# Reading an antibody interface on toxin CcdB

The surface of toxin CcdB covered by this antibody Fv was made of several strands and their adjoining loops. It mixed charged side chains with small hydrophobic residues and glycines, which leave the backbone open to contact. All structures and binding outcomes below came from predictions of the interface, and none was measured.

Target sequence: MAHLDVFRNPDATTASVIPYVVDVQSELLADLPTHVVIPLAYPEAIETPILRLNPKVGVGDTALVVLTQDMASVSNRLLRHPVANLSPQRDEILAALDFLFTGF

Starting Fv: VH: EVTLKESGPALVKPTQTLTLTCTFSGFSVSSEPFGAGWIRQPPGKALEWLANINAFDVISYNPSLKNRLTISKDTSKNQVVLTMTNMDPVDTATYYCARKVDGTFAVWGQGTMVTVSS VL: DIQMTQSPSSLSASVGDRVTITCLASEDIDGYLAWYQQKPGKAPKLLIYAASSLESGVPSRFSGSGSGTDYTLTISSLQPEDFATYYCQQYASMYLTFGGGTKVEIK

The predicted pose of the binder on its target:
């Protein structure tokens, strides 16, 4: 399990609008029983995205929006079979986290 | 109609680097959505996936080959490029590029045969 | 890595026969499975995605089924144009893997 691995949304009730989650847990903390994840939503599911908070990313051939403000803790047992890794967009995701927590 | 065509050398010597190019027609590699992959097939043997790339330069490599492979897009030429280092006779195969849709390969090029020999 | 074990490796059948090809995944792939047909000298062609969904333009005699680790491609009435090699491919993970192939020959 690597930093910025993407998984299919384990919650089937929201998967039609939020197909994936991205694991933002550092690799140093990967053995913890829960990981912090951020939902990746279809663009049409968010009415007014905030550009610095909600960057656009791609999983497979699908464009998605990072819902940084909706981060959650999930059991690492639910994070199976990464479908992508978002390391090419790491700086945008980290900037969204900085913006969420500090406003900068 | 979307078509793909592979191009590159038919013959490569052991230890050399192979560069293959996949040219898209009827579709832009700058599109959203976009996905492409490379797959190879040794003569008489099974298909083997090599690498994928998407519109956002999100890349995945076959883990057994990842230190030998590089995939990229050249948007100015509407191409996807695969580089494979340190070629060996066991790498002799037909190399295909394909358009990837949702994890599957929906449109394939005709393939290009690459022979690795002295 | 998720390994795909395909069986049989080859089979012979007559026109009109029902043909069944199986794929066994080394772990649960939750229906993220595709089937491809490849004729000699040609590129593969996508037949089935999501285990059971038929790709546009594919004859209805092809069907896919299965769940978990066990998946099946069925040709309900084999036609002369169906002799080919068939491959399964999982996409449950970004590390894609194919089965070893099943060569279907006309008796």

Antibody residues carry the prefix VH or VL and are numbered sequentially along each chain. At the start, VH lay over target residues K56 to A63 and reached target Q89, while VL met target R8 and the target stretch from H81 to A84. Each variant was made from, and compared with, the best design so far, called the reference.

## 1. VL M94A

VL M94A sharply reduced predicted binding. In CDR-L3, the methionine had rested against target P82, V83 and A84, with a backbone-to-backbone hydrogen bond to target P82. The variant could not be placed reliably, but alanine was probably too short to cover this patch.

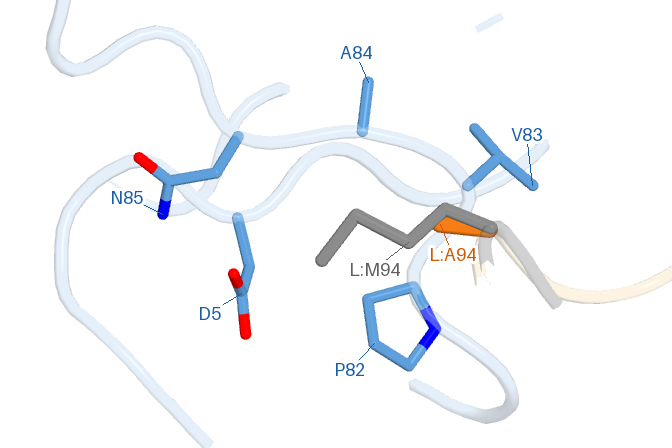
VL M94A, with the old side chain in gray, the new one in orange, and target D5 and P82 to N85 in blue. Here and below, any dashes link polar atoms that lie close in one sampled model; a bond that most other predictions lack is treated as absent in the text.

## 2. VH F34Y

With VH F34Y, predicted affinity fell steeply. This CDR-H1 phenylalanine had only grazed target G60 and D61, and the variant had no dependable binding geometry. The contacts did not explain why one added hydroxyl cost so much.

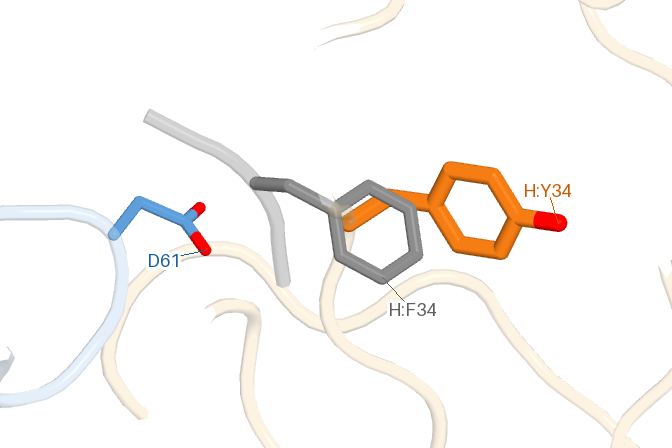
VH F34Y beside target D61.

## 3. VL M94S

VL M94S was computed to be highly unfavorable, and no trustworthy complex emerged. Serine could in principle keep the backbone bond to target P82, but its small polar side chain was a poor substitute for methionine against target V83 and A84. As with alanine, lost hydrophobic packing was the likely cause.

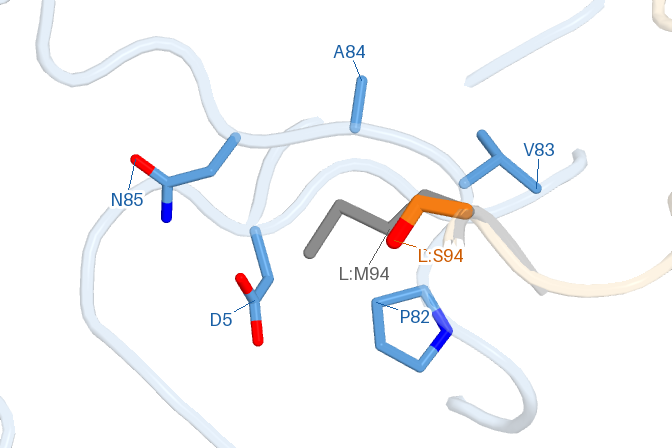
VL M94S with target D5 and P82 to N85.

## 4. VL M94F

Predicted binding was much weaker with VL M94F, whose position on the target remained uncertain. Phenylalanine is large and hydrophobic, so those properties alone were not enough. Together, the three substitutions suggested that target P82 to A84 suited a long, flexible side chain better than a short one or a rigid ring.

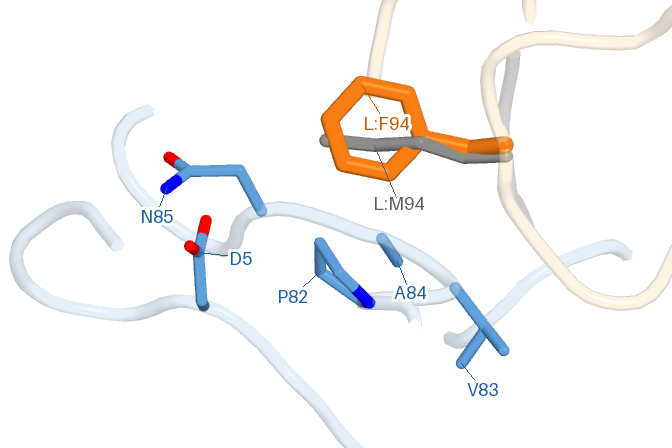
VL M94F near target D5 and P82 to N85.

## 5. VL A92H

VL A92H was expected to hurt binding badly. The backbone of this CDR-L3 alanine had hydrogen-bonded to target R8. The new contacts could not be established, but a bulky imidazole may have crowded the loop, since even a backbone bond requires the attached side chain to fit.

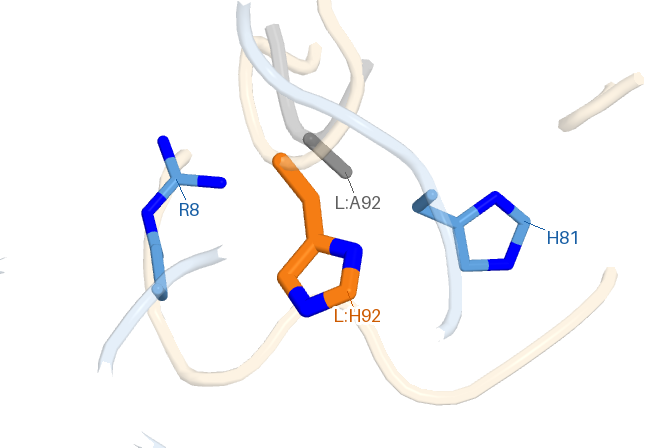
VL A92H with target R8 and H81.

## 6. VL D28K

The charge reversal VL D28K greatly reduced predicted binding and left the docking unresolved. The CDR-L1 aspartate had made only marginal contact with target H81, too little to explain the loss. Added positive charge may have been unwelcome on the chain that faced target R8.

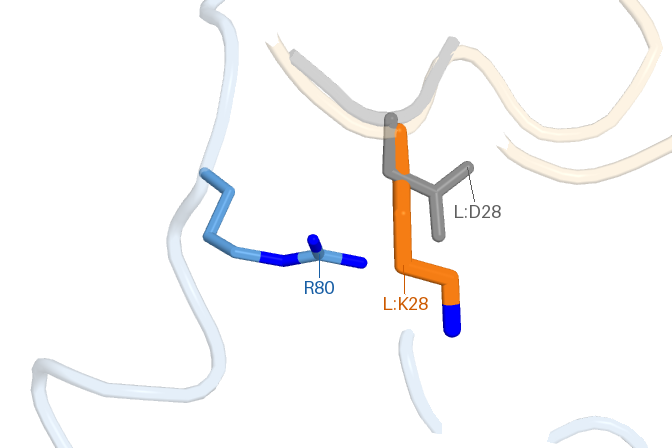
VL D28K beside target R80.

## 7. VH V58H

Predicted affinity fell far below the reference with VH V58H. In CDR-H2, valine had lightly brushed target G58, A84 to L86, P88 and Q89. A larger, more polar ring may not have fitted among these neighbors, although there was no reliable model of the variant to confirm it.

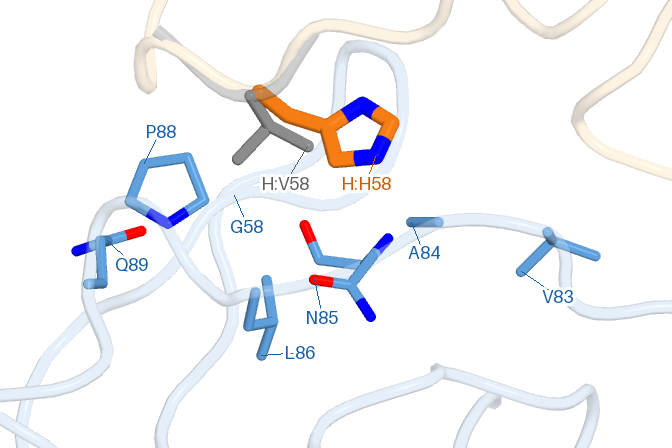
VH V58H among target G58, V83 to L86, P88 and Q89.

## 8. VH E32D

VH E32D made predicted binding much weaker. The CDR-H1 glutamate had formed a salt bridge with target K56, and the variant found no convincing placement. Aspartate keeps the charge but is one methylene shorter, so it may have lacked the reach.

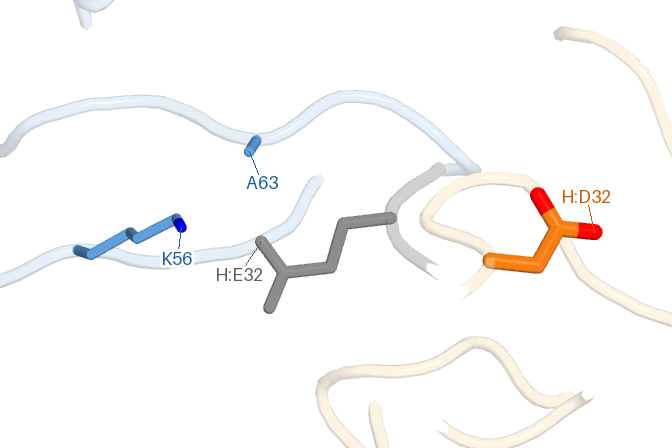
VH E32D laid onto the earlier design's pose, with target K56 and A63.

## 9. VH P33S

VH P33S greatly improved predicted binding. Proline had packed against target D61, whereas serine hardly met it. Elsewhere, VH E32 added packing to its salt bridge with target K56, and VH V58 settled against target L86. Removing proline's backbone constraint plausibly let CDR-H1 and its neighbors fit more closely. This variant became the reference.

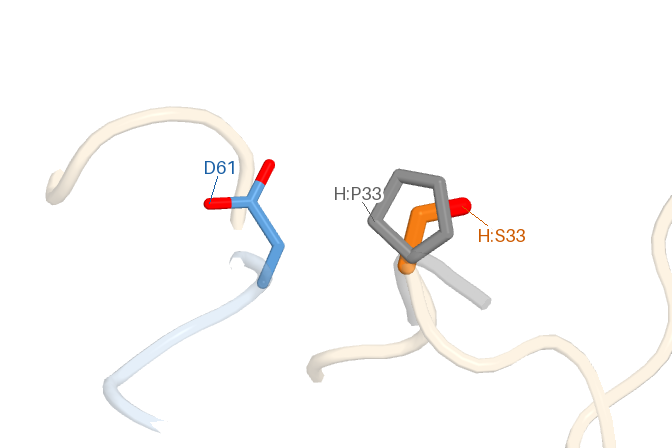
VH P33S beside target D61.

## 10. VL Y32D

VL Y32D was computed to be strongly unfavorable, with no well-defined complex. The CDR-L1 tyrosine had both hydrogen-bonded to target R8 and lain against it. Aspartate can attract arginine, but opposite charge apparently could not replace the ring's reach and flat surface.

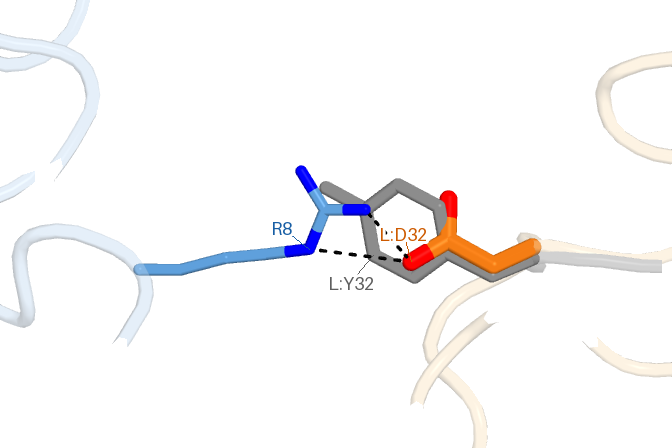
VL Y32D with target R8.

## 11. VL S93K

With VL S93K, predicted affinity fell sharply. The CDR-L3 serine had just skimmed target H81 and P82. Lysine's length or positive charge may have disturbed the loop between VL A92 and VL M94, both hydrogen-bonded to the target, but the variant's model was too uncertain to tell.

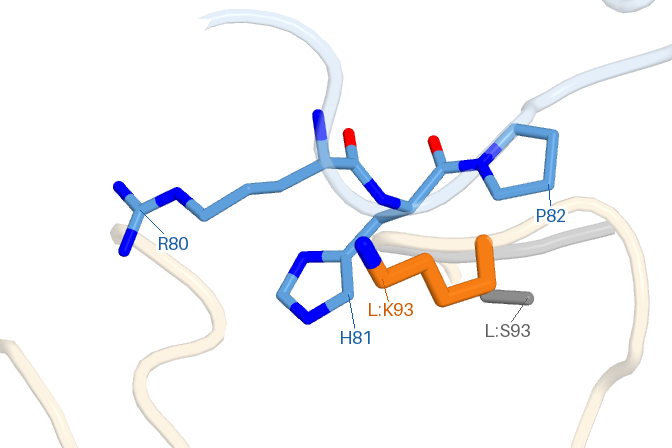
VL S93K laid onto the earlier design's pose, with target R80, H81 and P82.

## 12. VH S33D

Predicted binding was essentially unchanged by VH S33D. Aspartate, like serine, scarcely contacted target D61, and the packing of VH V58 against target L86 disappeared at no evident cost. The earlier gain therefore seemed to reflect the removal of proline more than any property of serine. The reference kept serine.

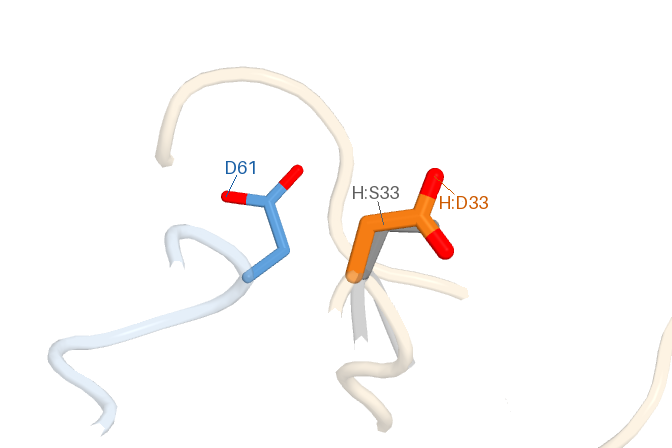
VH S33D beside target D61.

## 13. VH V101R

Predicted affinity rose with VH V101R. In CDR-H3, both valine and arginine made only glancing contact with target D61. However, VH D102 no longer held its negative charge close to that aspartate, and VL S93 now packed against target H81. A positive side chain probably suited this acidic neighborhood, though the benefit may have been partly indirect. The mutation joined VH P33S in the reference.

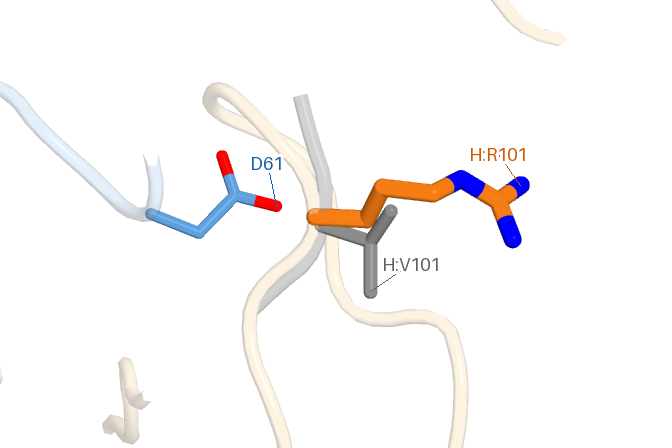
VH V101R near target D61.

## 14. VH R101L

VH R101L reduced predicted binding. Leucine packed against target D61 more closely than arginine had, while VL S93 lost its packing with target H81. Nonpolar contact with a carboxylate was presumably worth less than a complementary charge nearby, and arginine stayed.

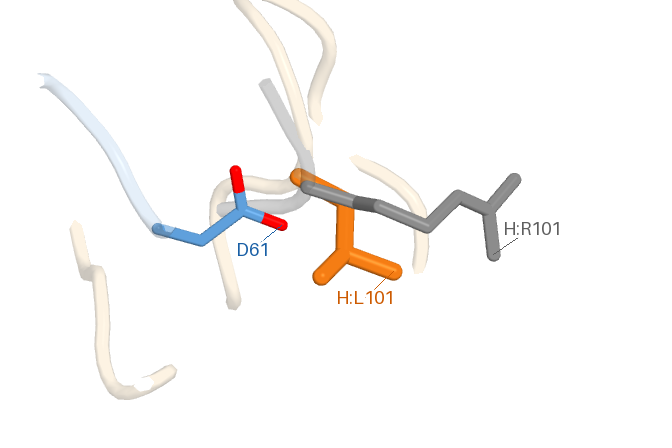
VH R101L near target D61.

## 15. VH D102Y

VH D102Y was expected to hurt binding. Tyrosine preserved this CDR-H3 position's backbone hydrogen bond to target D61, so the local contacts did not explain the decline. The packing of VL S93 against target H81 was again lost, hinting that the larger residue shifted the Fv. Aspartate was retained.

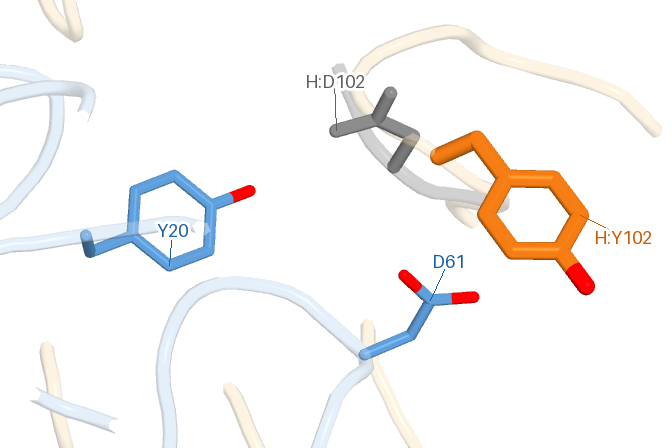
VH D102Y with target Y20 and D61.

## 16. VH G35A

Predicted binding was stronger with VH G35A. Glycine had made no persistent target contact, whereas alanine packed against target G60 and D61. Its methyl group probably filled a small gap and may also have steadied CDR-H1. Although VH V58 lost its packing with target L86, the mutation was carried into the reference.

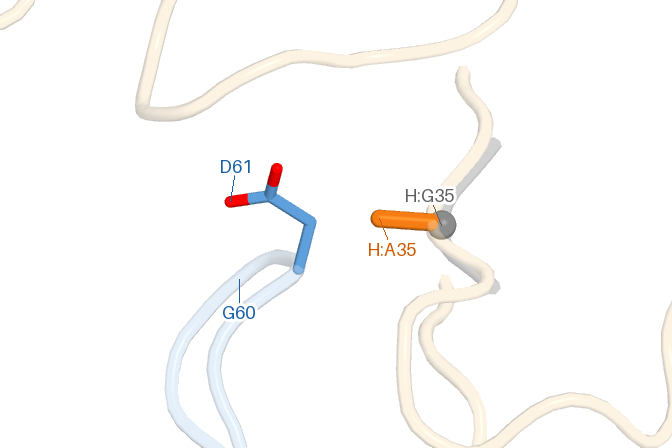
VH G35A beside target G60 and D61.

## 17. VH F56I

VH F56I caused a large fall in predicted affinity. The CDR-H2 phenylalanine had spanned target K56, V57, G58, A63 and Q89. Isoleucine gave up target K56 and A63 while keeping the rest, and VH E32 also stopped packing against that lysine. A compact, branched side chain apparently could not cover the area that the ring had.

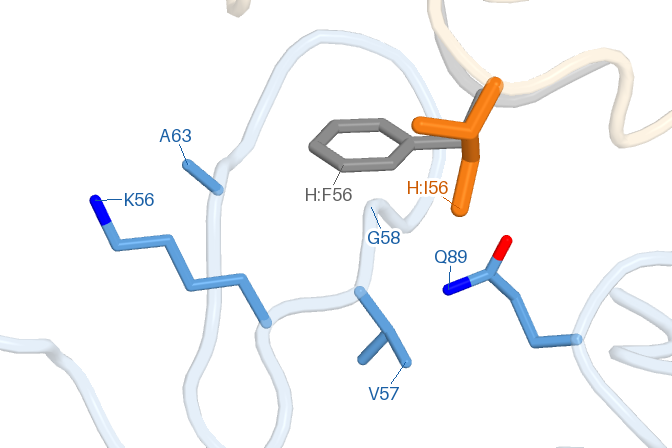
VH F56I with target K56, V57, G58, A63 and Q89.

## 18. VH F34H

VH F34H was computed to be very unfavorable. Phenylalanine had only brushed target G60, and histidine made no lasting contact. The larger losses lay nearby: VH E32 gave up its salt bridge and packing with target K56, and VH A35 came away from target G60. Together with the tyrosine variant, this suggested that phenylalanine supported the shape of CDR-H1 in a way that more polar rings could not.

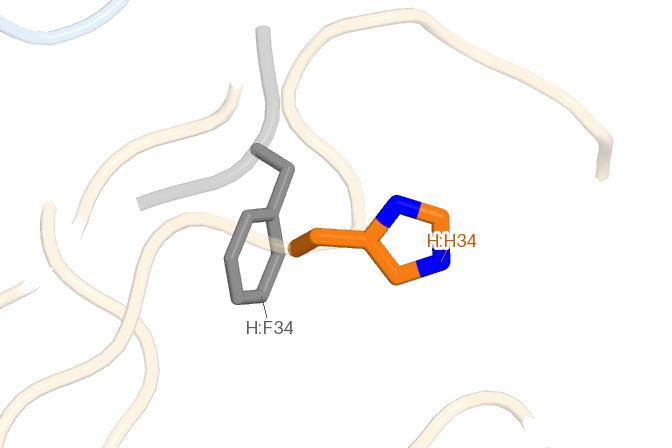
VH F34H, with the old binder laid onto the new pose and no target residue close enough to be drawn.

## The resulting design

The best design overall was variant 16, carrying VH P33S + VH G35A + VH V101R. Its predicted binding was much stronger than that of the start, and its interface was modelled with confidence.

Final Fv: VH: EVTLKESGPALVKPTQTLTLTCTFSGFSVSSESFAAGWIRQPPGKALEWLANINAFDVISYNPSLKNRLTISKDTSKNQVVLTMTNMDPVDTATYYCARKRDGTFAVWGQGTMVTVSS VL: DIQMTQSPSSLSASVGDRVTITCLASEDIDGYLAWYQQKPGKAPKLLIYAASSLESGVPSRFSGSGSGTDYTLTISSLQPEDFATYYCQQYASMYLTFGGGTKVEIK

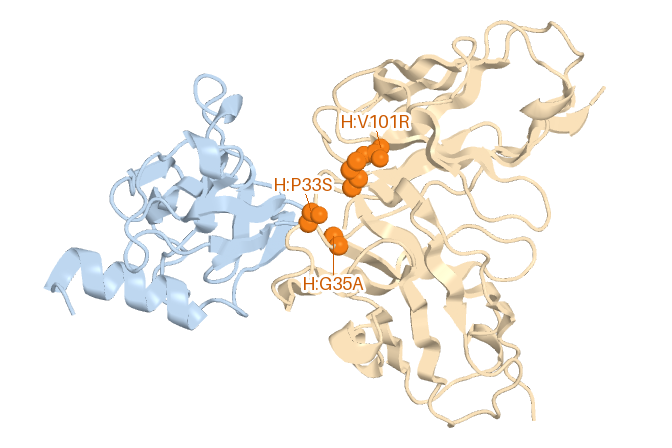
The whole final complex, with the target in pale blue, the binder in pale orange and the side chains that differ from the start as orange spheres.

## What CcdB wants from a binder

Around target K56 to A63, the predictions favored the reach of glutamate at VH 32 and a broad aromatic ring at VH 56. Near target G60 and D61, they preferred alanine to glycine at VH 35, arginine to valine or leucine at VH 101, and aspartate to tyrosine at VH 102. CDR-H1 fared best with serine or aspartate instead of proline at VH 33, and with phenylalanine at VH 34. VH N54 hydrogen-bonded to the backbone of target G58 and G60 but was never varied.

At target R8, the predictions favored tyrosine at VL 32 and a small residue at VL 92, alongside backbone hydrogen bonds from VL Y91 and VL A92. Target P82 to A84 was best served by flexible, hydrophobic methionine at VL 94. Target H81 was held by VL S93 and the untested VL I2 and VL E27.

The predictions argued against shortening the main contact side chains, placing lysine at VL 28 or VL 93, and putting histidine in place of the small residues at VL 92 or VH 58. They also advised caution with residues that hardly touched the target, since several of these tolerated none of the replacements tried.